User: The target is a carboxymuconolactone decarboxylase-like domain-containing protein from Pseudomonadota: MIDSLAGIAPDFARYLIEFPFGDIYSRPGLDLRSREIAVVAALTAMGNAAPQLKVHLQAALNVGVTREEIVEVIMQMAVYAGFPAALNGLTAAREVFAAQEEGMS

The starting design is an 85-residue minibinder: SDELDELADFVLEVAARRARRDGDAMEEYMAALNFALLIIQDPEDIRRFLELVREKIREFGEAGRLRGVDEERFFRVIDSMLRVV

Structure prediction before any mutation:
């Protein structure tokens, strides 16, 4: 995505990175853990590709979100995005948890 | 690509600047990493970006720019993400 913008909107890619990070993600009103929970919810509901969701599931674990909390968030998305999206999210979470077990051995 | 390299440089520079201001260096680096990953969707680009960040963190550490950051933990964070991509 960044590379495809360089040919037609080179400044827009830089603006996307600088503006949201500087103004939104660094605001003190929501801690990093809560922001990652929101990201997992959004990506689950949007039905994004498994690699992107899986990276953010791991990002959530890395900032202290628990496996149980991840499962609860994904299950909650069935209410808003339907069971297929939630089931795909649970499949991605299972794969991330399995990879976490391998890294511990 | 040059764009992923620029993104990795930008992420680490912003994190370094904010770490000096806000006092929790590890949290600032984690936040910057996690935010950048929101905008990269292609698995090969995600992997390459994470590899670039890993390389650049070594450079930052050698330059004395990672005060307050647990370098070993940060490498484990990167490697944990690479395992799921």
């Amino acid at each position: 995505m960044i590379d495809s913008l360089a040919g037609i909107a080179p400044d827009f890619a830089r603006y996307l990175i600088e503006f949201p990070f500087g103004d939104i993600y660094s605001r003190p009103g929501l801690d990093l853990r809560s922001r990652e929970i929101a990201v997992v919810a959004a990506l689950t509901a949007m039905g994004n590709a498994a690699p992107q969701l899986k990276v953010h599931l791991q990002a959530a674990l890395n900032v202290g979100v628990t496996r149980e909390e991840i499962v609860e968030v994904i299950m909650q998305m069935a209410v808003y995005a339907g069971f297929p999206a939630a089931l795909n999210g649970l499949t991605a979470a299972r794969e991330v948890f399995a990879a976490q077990e391998e890294g511990m051995s | 690509s040059d764009e992923l390299d620029e993104l990795a440089d930008f992420v680490l520079e912003v994190a370094a600047r904010r770490a000096r201001r806000d006092g929790d260096a590890m949290e600032e680096y984690m936040a910057a990493l996690n935010f950048a990953l929101l905008i990269i969707q292609d698995p090969e680009d995600i992997r390459r970006f994470l590899e670039l960040v890993r390389e650049k963190i070594r450079e930052f550490g050698e330059a004395g720019r990672l005060r307050g950051v647990d370098e070993e933990r940060f490498f484990r964070v990167i490697d944990s993400m690479l395992r799921v991509v």

Where do they meet?

Expert: On a largely helical surface of the target. Binder helix 1 lies against target Ile17 and Phe21. Helix 2 sets Phe35 against target Pro20, Phe21 and Tyr25, and Leu38 against target Tyr25, Val39 and His56. The following loop and helix 3 reach target Gln52 and Pro51, while helix 4 runs along target Gln58, Ala59 and Asn62. None of these binders has been made or tested; structures and outcomes alike are predictions.

User: For binding to the target, is the F35Y design an upgrade or a downgrade?

Expert: Neither; it is predicted to be a sideways move. Binder Tyr35 keeps the ring's contacts with target Pro20, Phe21 and Tyr25, reaches Ile17, and hydrogen-bonds to the target's Leu16 backbone. The cost of taking a hydroxyl out of water may cancel that gain. The starting design remains the running best.

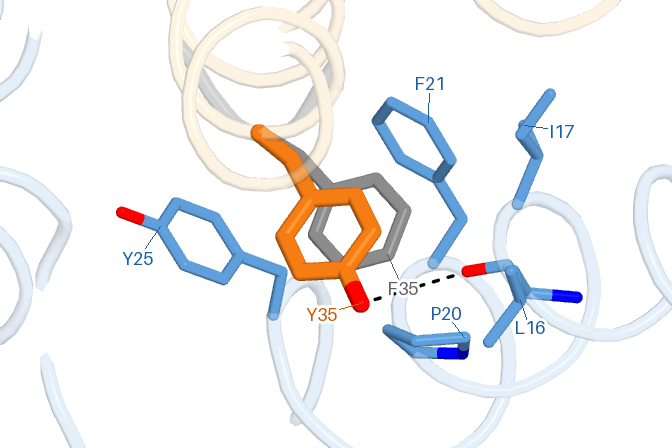
F35Y, with the old side chain gray, the new one orange, and target Leu16, Ile17, Pro20, Phe21 and Tyr25 blue. These views use one predicted model apiece and draw its polar contacts as dashes; the text goes by what most predictions agree on, which may be fewer bonds.

User: Sort F10W+L38R into one of three bins: stronger binder, weaker binder, or no change.

Expert: A far weaker binder, by prediction. Binder Phe10 originally touches target Ile17 and Glu18, while Leu38 nestles against target Tyr25, Val39 and His56. The new design cannot be placed reliably, so its contacts are unknown. A charge in leucine's largely hydrophobic niche is a plausible cause, but the bulkier tryptophan could also contribute. Both substitutions are dropped.

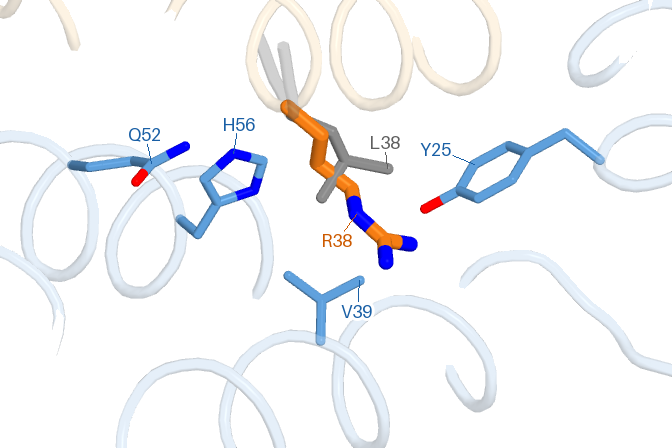
L38R, overlaid on the earlier design's pose, with target Tyr25, Val39, Gln52 and His56.

User: What happens to binding when the binder carries I46M+V77I?

Expert: Predicted binding stays about level. In helix 3, Ile46 only grazes target Gln52 and Val55, whereas the longer methionine rests against Pro51 and Gln52. In helix 4, either residue at 77 touches target Asn62. The added contact brings no clear benefit, and neither substitution is kept.

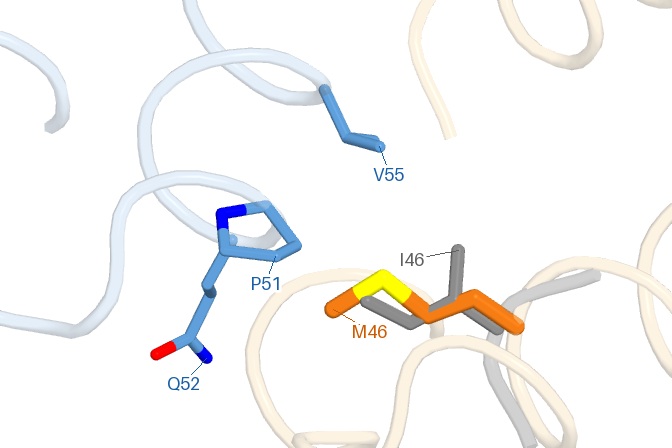
I46M beside target Pro51, Gln52 and Val55.

User: Would Q41E+P43E hurt how this binder sticks to the target?

Expert: No, it is predicted to help, actually. Binder loop residue 41 eases away from target Gln52, while residue 43, in helix 3, stays against target Pro51. Elsewhere, binder Arg18 gains a salt bridge to target Asp23, and binder Ile46 and Met81 gain contact with target Gln52 and Val55, respectively. Binder Ala32, Phe35 and Ile39 lose their respective contacts with target Phe21, Pro20 and Ile17.

Neither glutamate forms a salt bridge to the target, so the benefit may come from a shift in how the binder sits. Neither can be credited alone, and both enter the running best.

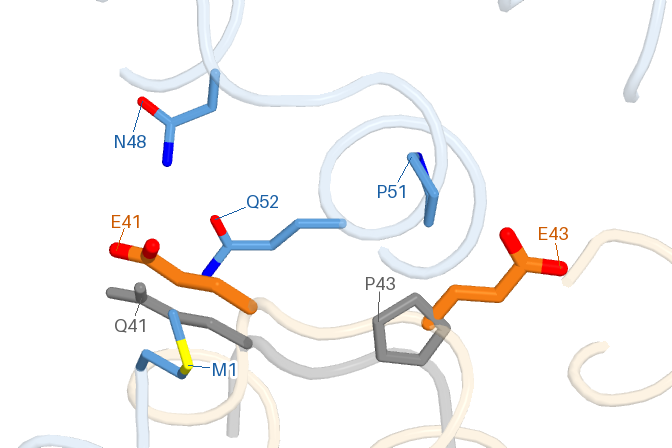
Q41E+P43E with target Met1, Asn48, Pro51 and Gln52.

User: Imagine a design that differs from the running best only by E3P. How would its affinity compare?

Expert: Its expected affinity is comparable. Binder Glu3, early in helix 1, now only brushes target Ala6. Proline meets target Pro10 instead, and binder Leu38 regains target Tyr25. Proline is often tolerated in a helix's first turn, which may be why it costs little. It is not carried forward.

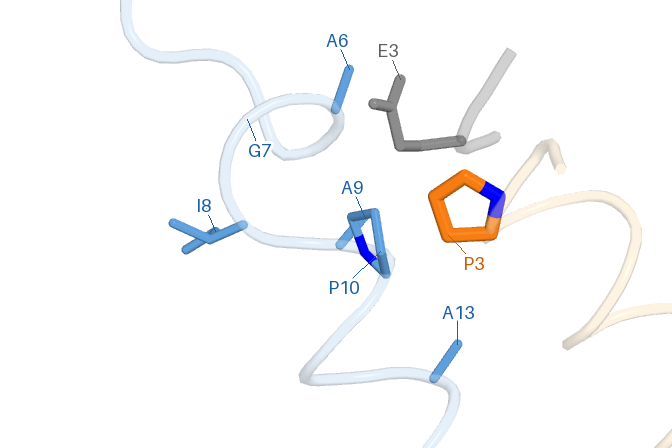
E3P near target Ala6, Pro10 and their neighbours.

User: How would I40L change the binder's engagement with the target?

Expert: It leaves modelled engagement essentially unchanged. Either side chain in this binder loop only skims target Gln52, so swapping isomers probably matters little, although binder Leu38 again picks up target Tyr25. Ile40 stays.

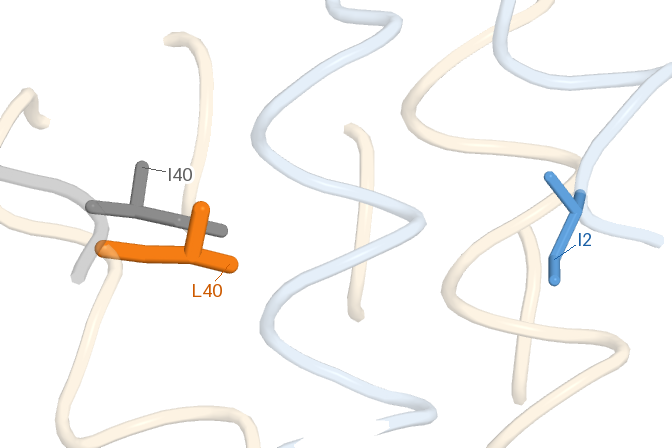
I40L with target Ile2.

User: Is V77L+R83I an upgrade or a downgrade for binding?

Expert: A predicted downgrade. Both lie in binder helix 4. Residue 77 still touches target Asn62, while residue 83 moves from target Gly103 to Ala99. Replacing a long, charged arginine with a branched hydrophobe may suit this spot or the helix poorly, but the contacts don't identify a culprit. The pair is discarded.

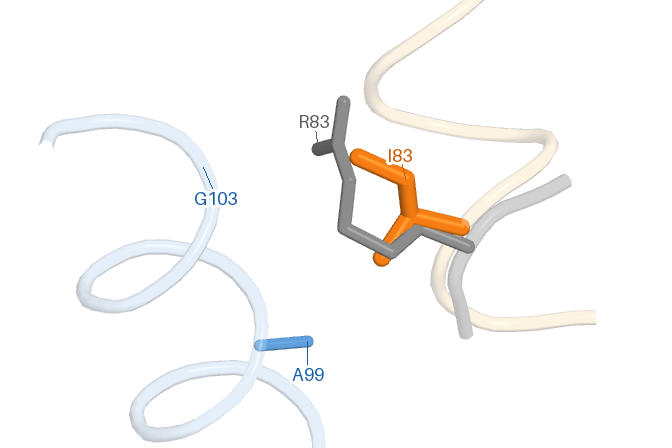
R83I with target Ala99 and Gly103.

User: Where does E3P+V77I belong: stronger binder, weaker binder, or no change?

Expert: No real change is predicted. Binder residue 3 goes from skimming target Ala6 to skimming Ile2, Asp3 and Ala6, and residue 77 stays on target Asn62. Binder Leu7 gains target Ile2, and binder Arg18 and Ala32 gain target Phe21, but the salt bridge to target Asp23 disappears. These shifts may offset one another, and the running best stands.

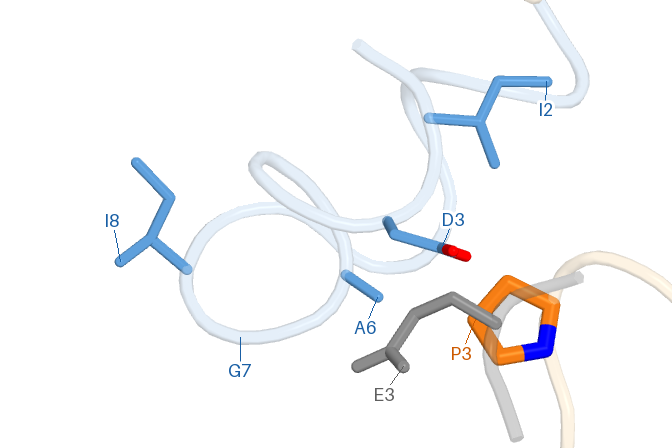
E3P near target Ile2, Asp3 and Ala6.

User: What happens to binding with F35Y+L50Y?

Expert: It is predicted to deteriorate sharply. Binder Tyr35 keeps target Phe21 and Tyr25 and adds Ile24. In helix 3, Leu50 grazes target Val55, but Tyr50 finds no lasting partner. Despite some new contacts nearby, the backbone hydrogen bonds from binder Leu37 to target His56 and binder Leu38 to target Gln52 are lost.

Since F35Y alone is neutral in the starting design, suspicion falls on Tyr50, whose bulk may disturb the binder's helices, though the combination could matter. Neither is kept.

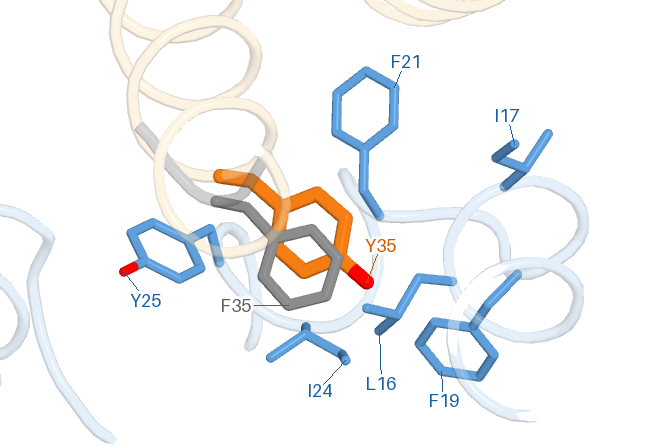
F35Y among target residues including Phe21, Ile24 and Tyr25.

User: Would R73E hurt the binder's hold on the target?

Expert: No, the prediction shows no real effect. Arg73, in helix 4, has only a glancing contact with target Asn62 in the running best. Glutamate gives that up, and binder Val77 also leaves Asn62. Tolerance of a charge reversal suggests that position 73 contributes little. Arg73 is retained.

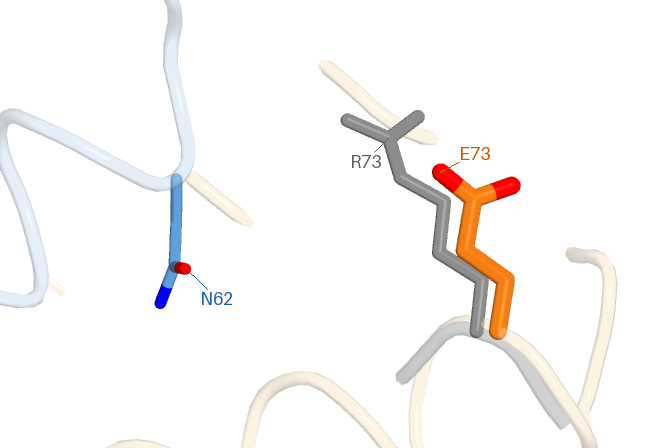
R73E with target Asn62.

User: Suppose only F10Y separates a design from the running best. How does its affinity compare?

Expert: Computed affinity is roughly unchanged. The helix 1 ring trades target Ile17 and Glu18 for Phe21, apparently an even exchange. Phe10 stays.

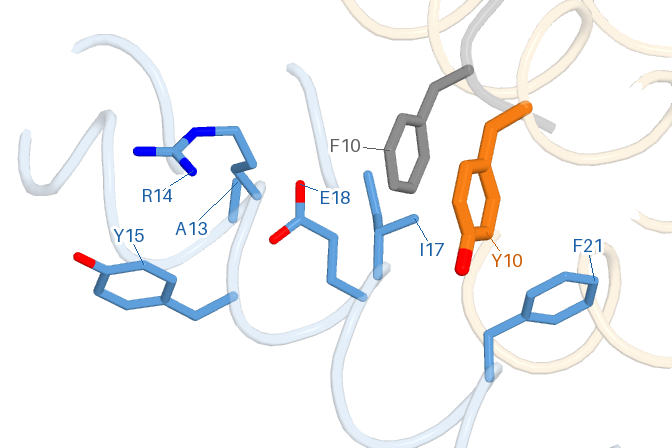
F10Y near target Ile17, Glu18 and Phe21.

User: How would E43S+R83S change engagement?

Expert: It weakens predicted engagement. Binder Ser43 touches target Pro51 as glutamate does, but binder residue 83 loses target Gly103 and only brushes Ala99. Serine is short, uncharged and less helix-friendly, which could matter at either site. Both designs replacing Arg83 fare worse, hinting that it is useful, though neither isolates it. The pair is dropped.

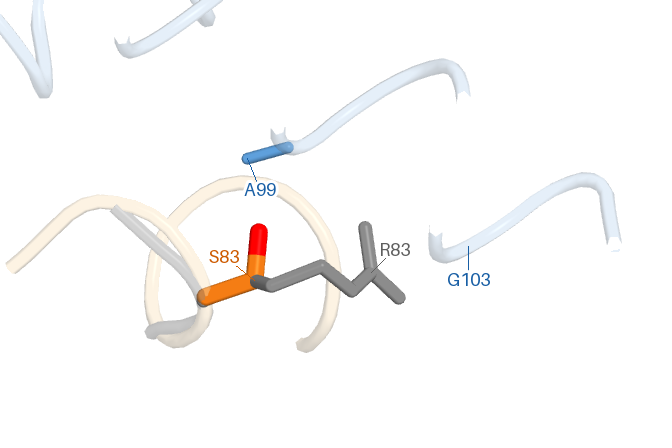
R83S with target Ala99 and Gly103.

User: Is I40F+E43L an upgrade or a downgrade?

Expert: A downgrade, according to the prediction. Binder residue 40 goes from grazing target Gln52 to forming a backbone hydrogen bond with it, while binder Leu38 loses its own. Residue 43 remains against target Pro51. Binder Ile39 and Val84 gain target Ile17 and Val55, respectively, but binder Met81 leaves Val55 and Gln58. The larger ring may shift the loop, or losing Glu43 may be the cost. Neither substitution is adopted.

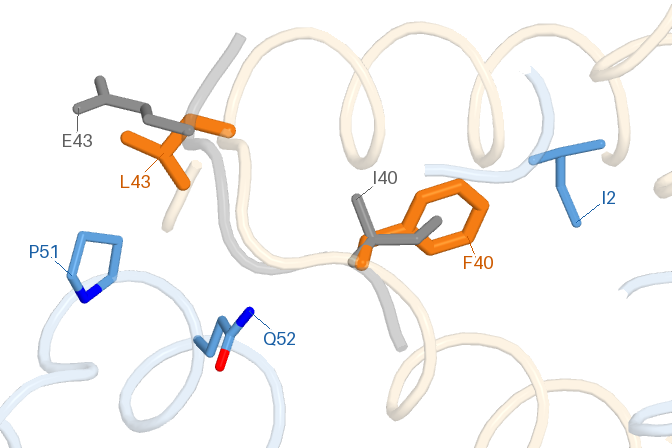
I40F+E43L with target Ile2, Pro51 and Gln52.

User: Which bin fits F10L: stronger, weaker, or no change?

Expert: No appreciable change is expected. Binder Leu10 keeps target Ile17 and gives up Glu18, suggesting that this position can do without an aromatic ring. With nothing gained, the running best keeps Phe10.

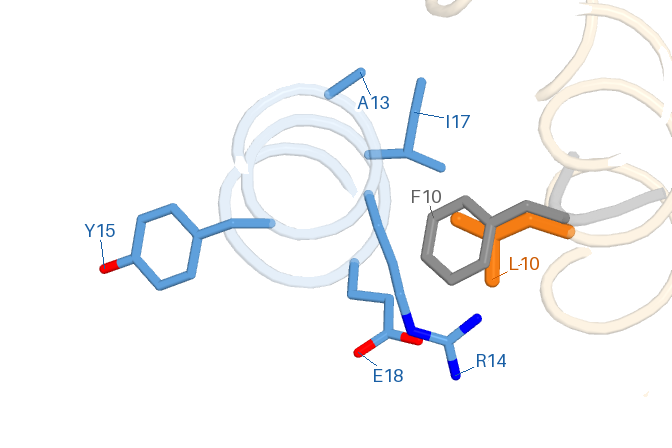
F10L near target Ile17 and Glu18.

User: What happens to binding when the binder carries L38H?

Expert: Modelled binding deteriorates. Like leucine, histidine touches target Val39 and His56 and keeps the backbone hydrogen bond to Gln52. Binder Arg73 even gains a hydrogen bond to the target's Asn62 backbone, so the contacts don't explain the loss. A polar ring probably suits this niche less than an aliphatic chain, consistent with the design containing L38R. Leu38 stays.

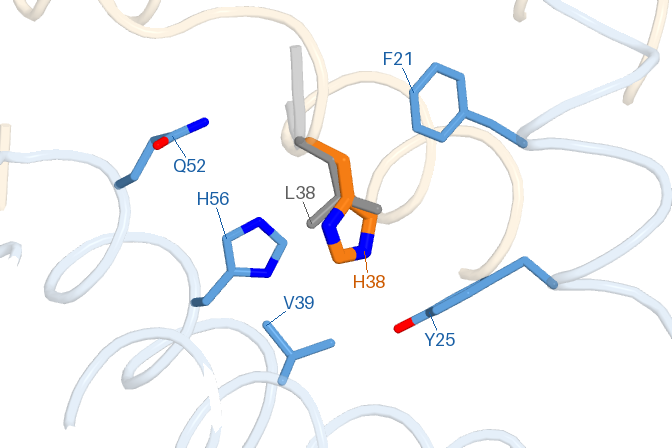
L38H among target Phe21, Tyr25, Val39, Gln52 and His56.

User: Would M30Q hurt how the binder sticks?

Expert: No, it is expected to help. Met30, in helix 2, touches target Asn62 and Val63, whereas glutamine keeps only Val63. Binder Ala31 and Ala32 settle against target Phe21, and binder Phe35 regains target Pro20. Binder Arg18 loses its salt bridge to target Asp23, and binder Val77 leaves Asn62. The polar side chain may let helix 2 sit better on the hydrophobic patch. M30Q joins the running best.

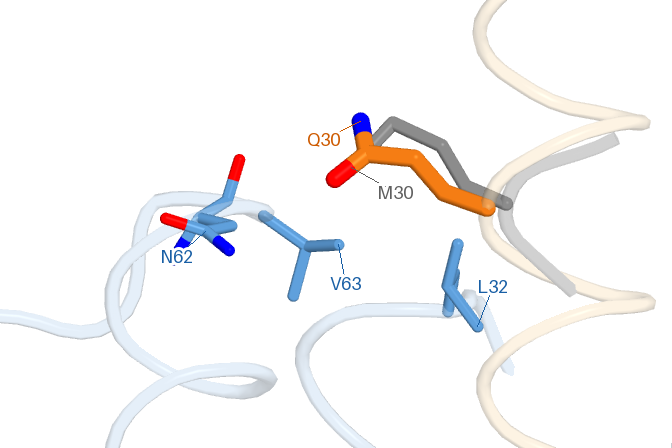
M30Q with target Leu32, Asn62 and Val63.

User: Which design is best overall?

Expert: The one carrying M30Q+Q41E+P43E, predicted to bind far better than the start: SDELDELADFVLEVAARRARRDGDAMEEYQAALNFALLIIEDEEDIRRFLELVREKIREFGEAGRLRGVDEERFFRVIDSMLRVV

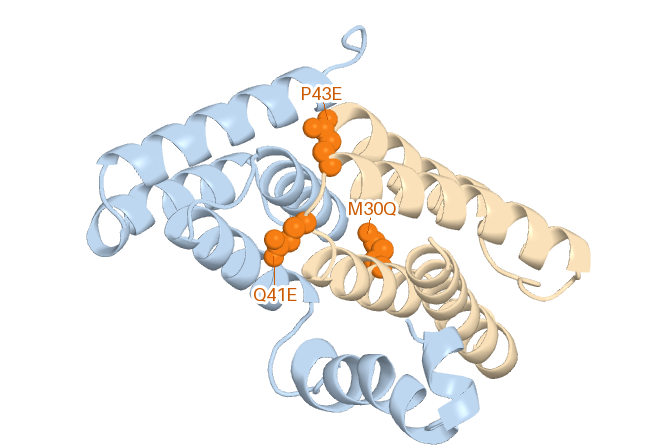
The whole final complex, with the target pale blue, the binder pale orange, and the M30Q, Q41E and P43E side chains as orange spheres.

User: What does this target want from a binder?

Expert: The predictions favor a hydrophobic centre on binder helix 2, with an aromatic residue at 35 against target Phe21 and Tyr25, and leucine at 38 against target Val39 and His56. Around it, binder Asn34 hydrogen-bonds to target Glu36, Ser80 to target Asn62, and the binder backbone to target Gln52 and His56. Binder Leu37, Ile46 and Met81 cover target Val55. Most of these surrounding positions are never varied, so their value is inferred from the structure.

On the binder, the predictions also favor glutamine at 30 and glutamates at 41 and 43 as a pair. Position 10 accepts phenylalanine, tyrosine or leucine, and the substitutions at 3 and 73 matter little. They argue against polar or charged side chains at 38. Less certainly, because these come only in pairs, they disfavor tyrosine at 50, phenylalanine at 40, and replacing Glu43 or Arg83.